Client: How does an antibody grip a mostly helical surface where acidic side chains crowd around aromatic and aliphatic ones? Covering the greasy parts risks taking water away from the charges. My target is a toxin from Rhizobium, possibly one domain of it.

The target sequence: MKRLIFSPKATLDIDQIYDYTEEMWSSEQAESYIFAIRDHCDALIAGTARGRTINGIKPGYLALVSGSHFIVYKDDARTVTIILILHRRMNIGSHL

The starting antibody Fv: VH: QVQLVQSGAEVKKPGESVKVSCKASGYNFTRHELHWVRQAPGQGLEWMGWILARYGSTQYNEKFKGRVTITADKSTSTAYMELSSLRSEDTAVYYCARRKGVGMYWGQGTTVTVSS VL: DIQMTQSPSSLSASVGDRVTITCKASQNIGYRLAWYQQKPGKAPKLLISSISFSRSGVPSRFSGSGSGTDFTLTISSLQPEDFATYFCQQTKSYPLTFGQGTKVEIK

Predicted structure:
């Protein structure tokens, strides 16, 4: 099974998503949302999910949907690196 | 920057009480659980209880039944843990910790020594 | 109460070794597990959770895996600063409980 790595940017994004969700709804909803993100990341390394290319991202990067967000990652021989996590209504090119 | 700064070391005699403070900064103190955990010398970590200052809600580990009281002062963003009827077995480092999701972020610890 | 059992209690390893520490919960806790590093005289430091809330300053050589009842902390290439005691903690239900700790020592 490939190693799962979170970039510093992805870690910050997860913290910000947690804080936003907690402020807008609840700690319980924030936890549940972040658990779903982790489930999707685990599925990438298990081979049971795969993202797709989307317009405006760097070649070699893929995007997987989790709720209202894209999980942007690269998939190497032994690692999956989570690069960042974007809200789906954002212009992806302006962040990559 | 999130910080939890605890009061200084205490030396107590059996039967006395101790009150440890934990001043929080860098986050919304009232919206997050503030926990107390202790560690006796050479031992593991033991959860004592928590407070949610927004509502004054508390929950305690039954092991400490009736001996621990956790309070908070919202105006100073400070939590307190008071442990009464001290015994030599209560000699430990006492930590406050802020819970965020699954994990916790810890204060520097307060050494409490109970000796006759 | 949910009991947390760590394995091993201690280990000796050399710089560069791959180290694996396991934690078993007595009940299903889903993803509600955190790993801490503690050096002598210091407070525990959050390393990683099953959710991968990696903190700024936690090296990529630390990784966590597992869900439900069986969890693993892996250090892919042990460094001199990694000699410490490691604890797991469940946060599913009260009382919150910790593993007994795993002391990682220089061989």

Consultant: In general, buried charges need polar partners, and nonpolar surfaces need a matching shape. All structures and outcomes here are model predictions, so experiments might show something different. Binder residues carry H: or L: for the heavy or light chain, target residues have no prefix, and numbering runs sequentially along each chain. The starting Fv, our first working design, has no reliable pose on the target.

Client: What about I to Q at position L:51 with R to Y at L:55?

Consultant: Both lie in CDR-L2, with no known contacts. The pair is predicted to be harmful, so we drop it. The pose remains uncertain and offers no explanation.

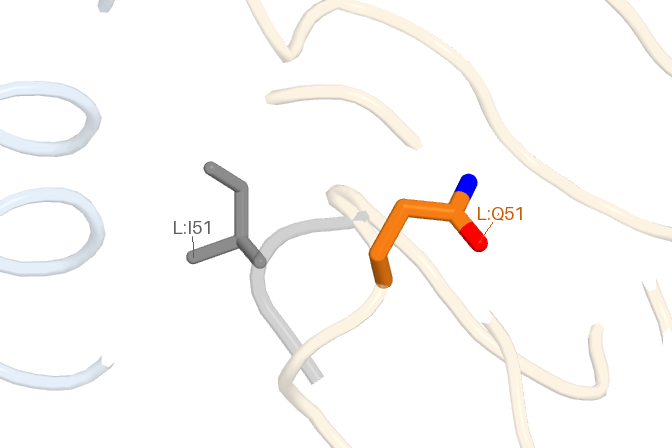
The I to Q swap at L:51, old binder overlaid on the new pose, has the old side chain in gray and the new in orange, with target residues, blue in other close-ups, too distant to draw. The close-ups each come from a single predicted structure, whose polar contacts are dashed; the text goes by what most predictions agree on, which may be fewer bonds.

Client: Suppose we combine Y to E at L:31, S to A at L:50, S to N at L:52 and F to H at L:53?

Consultant: These span CDR-L1 and CDR-L2, where no partners can be assigned. This design is also predicted to be harmful and is set aside. Without a dependable pose, no single swap can be blamed.

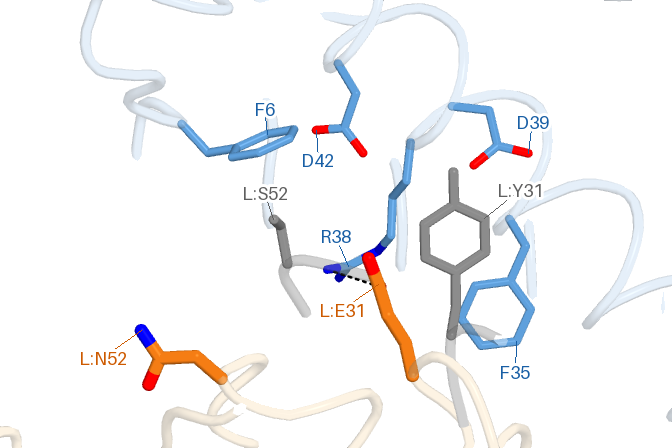
Y to E at L:31 and S to N at L:52 appear with target F6, F35, R38, D39 and D42.

Client: And R to M at H:31, K to E at H:100, S to R at L:50 and R to D at L:55?

Consultant: Those alter charges in CDR-H1, CDR-H3 and CDR-L2, again without known contacts. The prediction is harmful, so the start stays. Losing net positive charge might suit an acidic site poorly, but no trustworthy pose backs that inference.

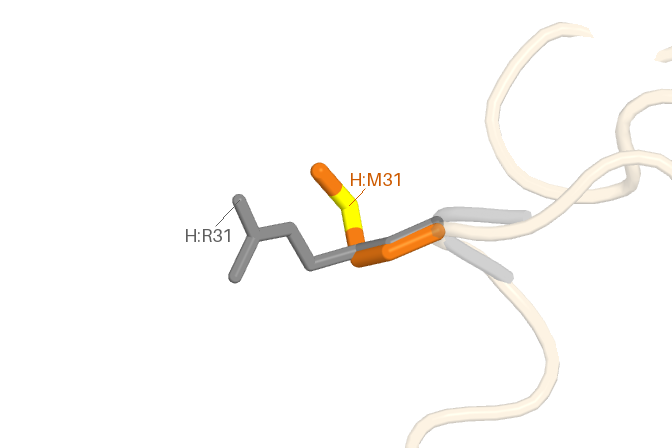
R to M at H:31 is shown with the old binder overlaid on the new pose and no target residue in range.

Client: What does R to T at L:55 do alone?

Consultant: This CDR-L2 arginine has no assignable partner. Replacing it is predicted to be harmless, though no improvement, and the pose is still unsettled. We keep arginine.

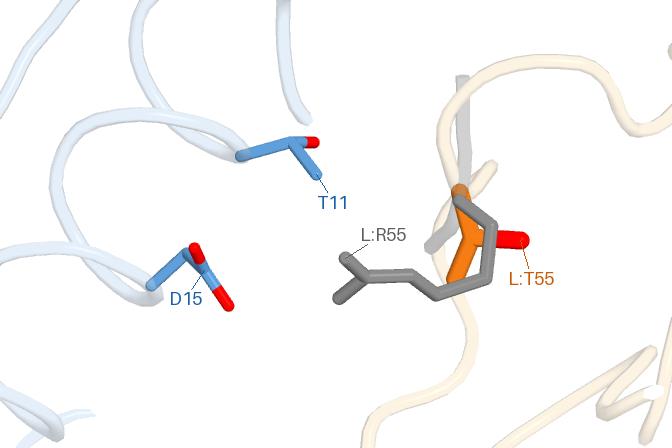
R to T at L:55 is drawn with target T11 and D15.

Client: How about S to G at L:52?

Consultant: That removes a CDR-L2 hydroxyl whose contacts are unknown. The predicted effect is neutral, with placement still unclear, so serine stays.

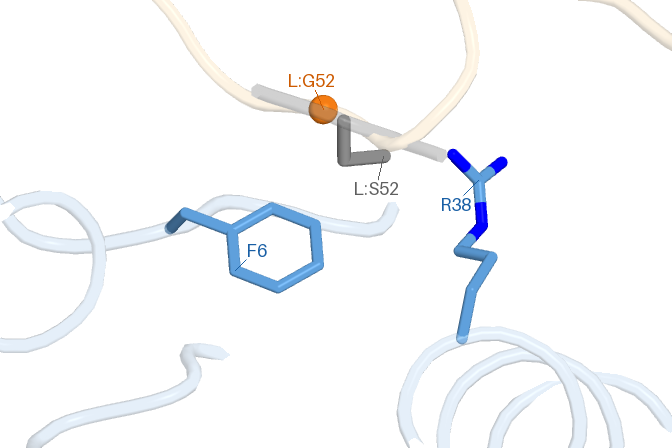
S to G at L:52 appears with target F6 and R38.

Client: What if we take S to R at L:52 and S to D at L:54?

Consultant: Two small CDR-L2 residues with no established partners become charged. Together they are predicted to be harmful, and we discard them. There is no firm pose to say why.

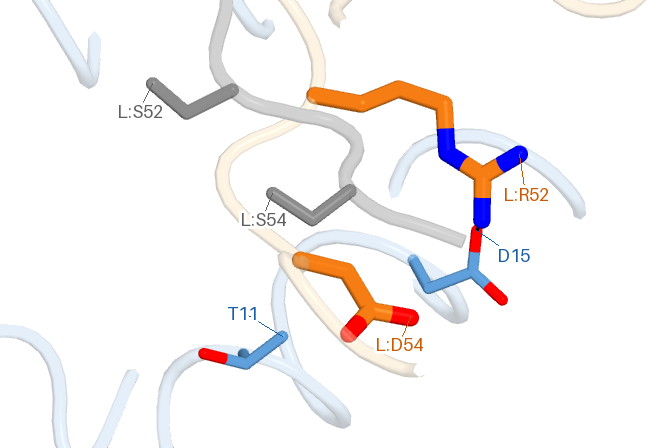
S to R at L:52 and S to D at L:54 are shown with target T11 and D15, the old binder overlaid on the new pose.

Client: And G to I at H:101 with S to L at L:54?

Consultant: Neither the CDR-H3 glycine nor the CDR-L2 serine has defined contacts. The pair is predicted to be helpful and enters the working design. A credible pose now emerges, with H:I101 against Y18 and D15, while L:L54 only grazes T11. The isoleucine plausibly adds packing surface and stiffens its loop, although neither swap is tested alone.

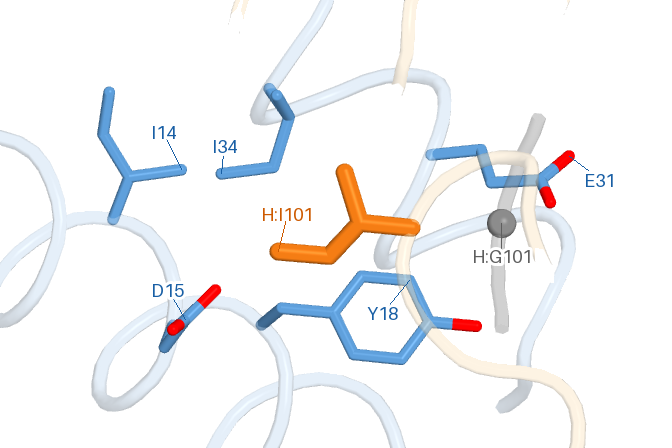
G to I at H:101 is drawn among target I14, D15, Y18, E31 and I34.

Client: From there, what about I to T at H:101 and Y to V at L:31?

Consultant: H:I101 rests on D15 and Y18. L:Y31 lies against F35, R38 and D39, and hydrogen bonds to D39 and D42. Changing both is predicted to be very harmful, so we keep neither swap. The pose becomes unreliable. Threonine offers less nonpolar surface and valine cannot replace tyrosine's hydrogen bonds, so either loss could matter.

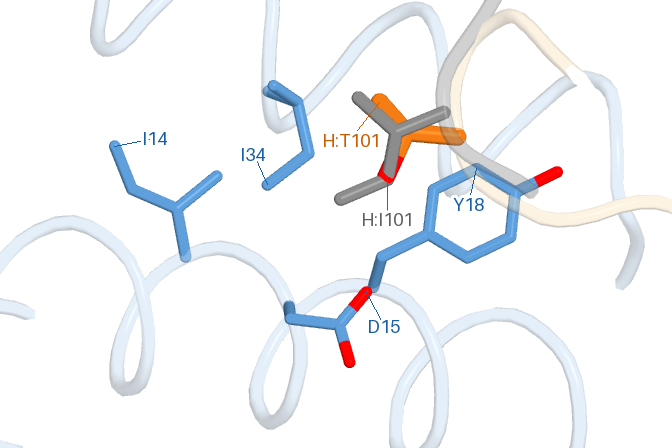
I to T at H:101 appears with target I14, D15, Y18 and I34.

Client: What happens with R to S at H:99?

Consultant: This CDR-H3 arginine forms a salt bridge with E31. On its own, the swap is predicted to be strongly harmful, and the binder loses its defined placement. Serine is short and uncharged, which suggests that reaching E31 with a positive charge matters. Arginine stays.

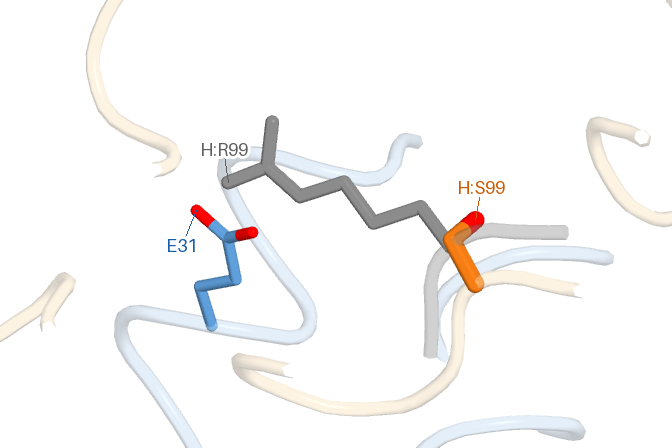
R to S at H:99 is shown with target E31.

Client: Consider R to K at H:31, Y to G at L:31, I to V at L:51 and S to A at L:52.

Consultant: H:R31 meets E23 through packing, a salt bridge and a hydrogen bond to its backbone. L:Y31 bonds to D39 and D42, L:S52 bonds to R38, and L:I51 has no persistent partner. The set is predicted to be harmful and is dropped. No clear pose survives, perhaps because glycine and alanine give up those light-chain hydrogen bonds.

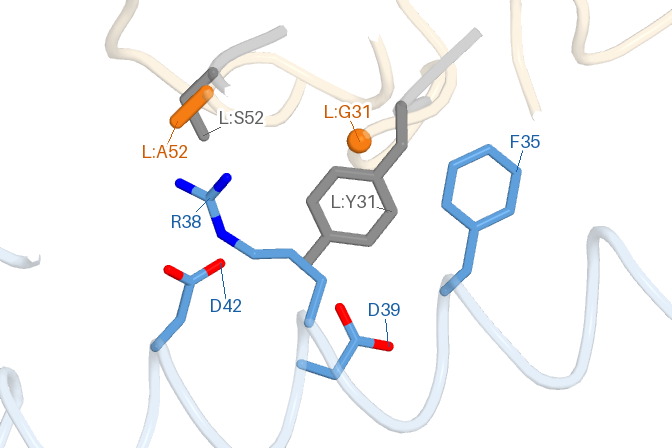
Y to G at L:31 and S to A at L:52 are drawn with target F35, R38, D39 and D42.

Client: What about F to L at L:53?

Consultant: That CDR-L2 phenylalanine sits on the nonpolar pair F6 and I14. Leucine is predicted to be very helpful and joins the working design. It touches the same two residues, so the likely gain is in fit, with a smaller side chain letting the interface settle differently. Elsewhere, L:Y31 gains packing with D42 and a bond to the D39 backbone, and H:R31 gains one to the E22 backbone. In exchange, H:H32 and H:R98 lose contact with D19, and H:E33 loses its bond to S27.

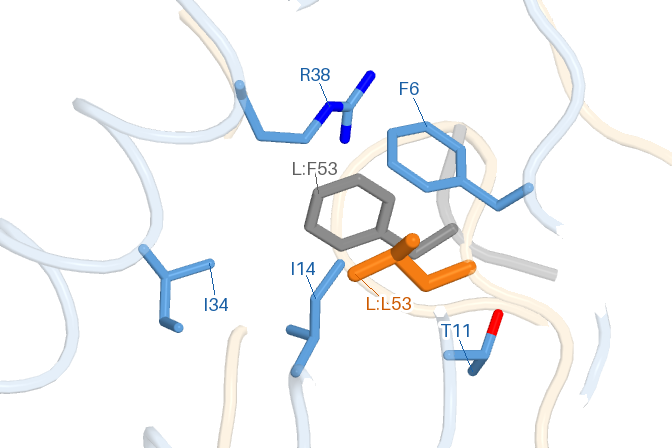
F to L at L:53 appears among target F6, T11, I14, I34 and R38.

Client: And S to R at L:50 with L to F at L:54?

Consultant: L:S50 hydrogen bonds to R38 through both backbone and side chain, while L:L54 just brushes T11. The prediction is severely harmful, leaving the working design unchanged. The pose is no longer trustworthy. An arginine facing R38 could bring crowding and repulsion, though the phenylalanine may contribute.

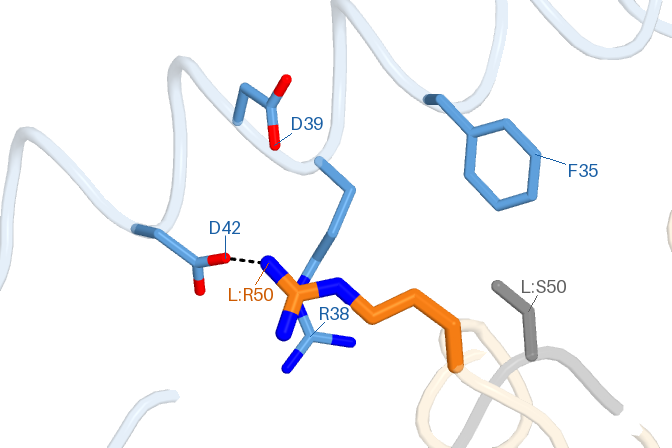
S to R at L:50 is shown with target F35, R38, D39 and D42.

Client: Suppose we make K to Y at H:100, I to L at H:101, Y to H at L:31 and R to A at L:55?

Consultant: H:K100 pairs with D19 and leans on Y18. H:I101 also contacts Y18, bonding to it through its own backbone. L:Y31 spans F35, R38, D39 and D42, and L:R55 pairs with D15. This design is predicted to be highly harmful, and we leave it behind. Its placement is uncertain. Losing two salt bridges is a plausible cause, but cannot be separated from the other changes.

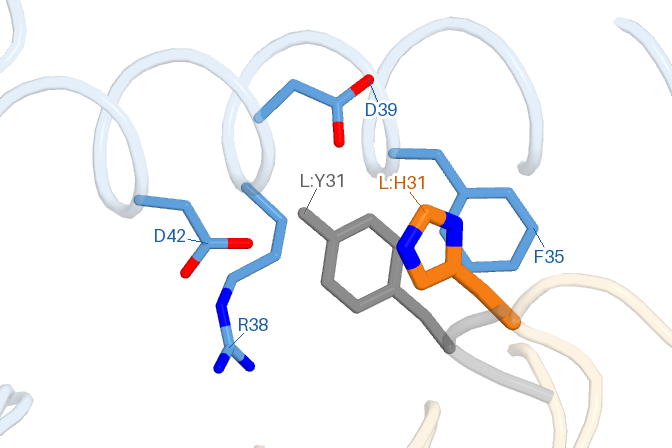
Y to H at L:31 is drawn with target F35, R38, D39 and D42.

Client: How about R to A at H:31 and R to S at L:32?

Consultant: H:R31 now bonds to the backbone of E22 and E23. In CDR-L1, L:R32 forms a salt bridge with E31 and lies against F35. Replacing both is predicted to be helpful, so both swaps carry forward. H:A31 rests on E23, and L:S32 skims F35. Meanwhile H:R98 regains its salt bridge with D19, H:R54 bonds to the E23 backbone, and H:N28 touches E23. Smaller residues may let their neighbours engage, and apparently not every arginine is needed at an acidic site.

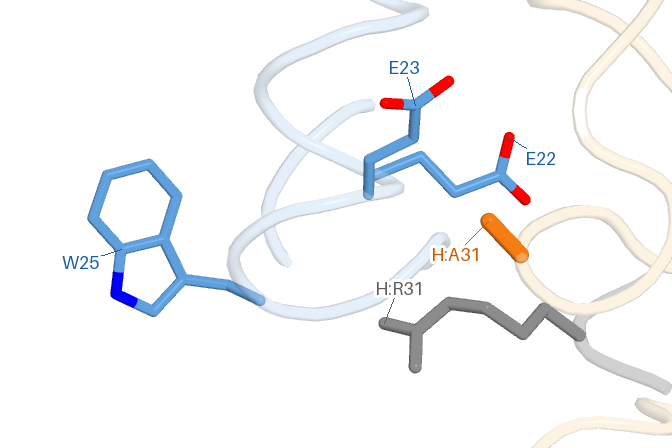
R to A at H:31 appears with target E22, E23 and W25.

Client: What does I to L at L:51 do?

Consultant: The isoleucine makes no lasting target contact. The swap is predicted to be harmful and is not adopted. Leucine does reach I34, F35 and R38, and its backbone bonds to R38. However, H:N28 leaves E23, H:K100 leaves Y18, and L:Y31 loses its bond to the D39 backbone. The local gain may come at the expense of the wider fit in this sequence.

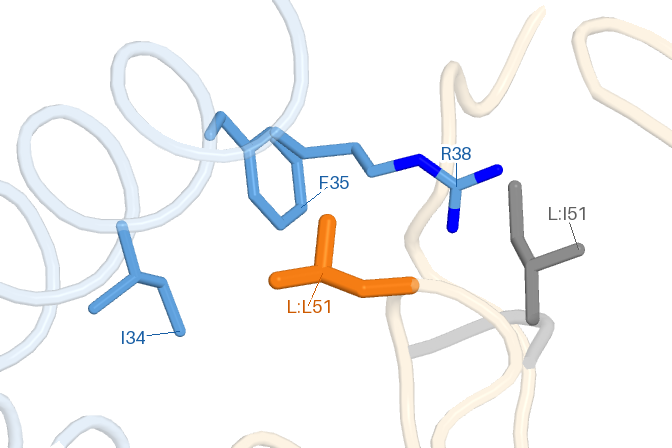
I to L at L:51 is shown with target I34, F35 and R38, the old binder overlaid on the new pose.

Client: And V to S at H:102, G to R at L:30, I to L at L:51 and L to W at L:96?

Consultant: H:V102 in CDR-H3 touches F35, and the other three have no steady partners. The combination is predicted to be helpful and becomes the working design. L:R30 in CDR-L1 lies against F35 and forms a salt bridge with D39. H:S102 lightly touches E31 and F35, L:L51 only grazes R38, and L:W96 in CDR-L3 has no consistent contact. H:H32 gains a bond to E23 and H:R99 one to Y18, while H:N28 and H:K100 lose packing. The new salt bridge is an attractive explanation, but nothing isolates it. L:L51 sits differently here and may simply be tolerated.

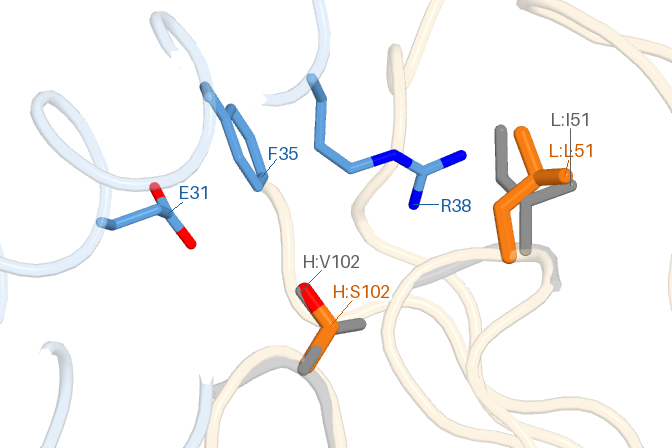
V to S at H:102 and I to L at L:51 are drawn with target E31, F35 and R38.

Client: Which design comes out best overall?

Consultant: That one, with a confidently modelled interface and a large predicted improvement over the start. It carries H:A31, H:I101, H:S102, L:R30, L:S32, L:L51, L:L53, L:L54 and L:W96.

Its sequence: VH: QVQLVQSGAEVKKPGESVKVSCKASGYNFTAHELHWVRQAPGQGLEWMGWILARYGSTQYNEKFKGRVTITADKSTSTAYMELSSLRSEDTAVYYCARRKISGMYWGQGTTVTVSS VL: DIQMTQSPSSLSASVGDRVTITCKASQNIRYSLAWYQQKPGKAPKLLISSLSLLRSGVPSRFSGSGSGTDFTLTISSLQPEDFATYFCQQTKSYPWTFGQGTKVEIK

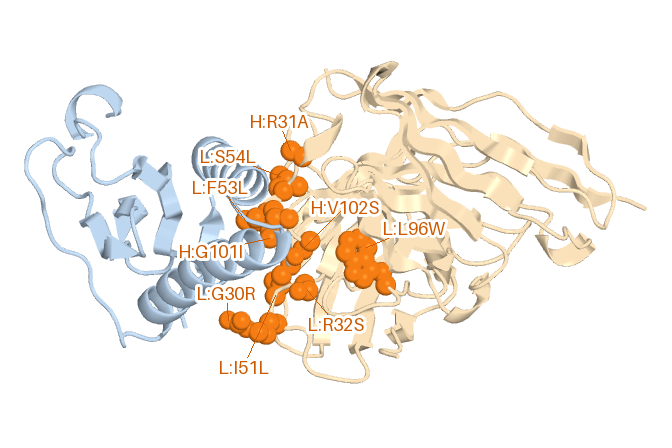
The whole final complex shows the target in pale blue and the binder in pale orange, with side chains that differ from the start as orange spheres.

Client: So what does this target want from a binder?

Consultant: The predictions favor positive side chains placed where they reach particular acids. H:R99 with E31 has the clearest support. It is joined by H:R98 and H:K100 at D19, L:R30 at D39, and L:R55 at D15, although threonine there is harmless in the starting design.

They also favor aliphatic packing, with leucine over phenylalanine at L:53 against F6 and I14, and isoleucine at H:101 against Y18 and I34. Tyrosine at L:31 covers F35 and R38 while bonding to D39 and D42, and small serines at L:50 and L:52 bond to R38. Of these, only the leucine's benefit is isolated by a single swap.

They argue against serine at H:99 and, less directly, against replacing L:Y31, making H:101 polar or putting arginine at L:50. Small residues at H:31 and L:32 are favored as a pair, and a new contact is worth having only if the whole modelled interface benefits.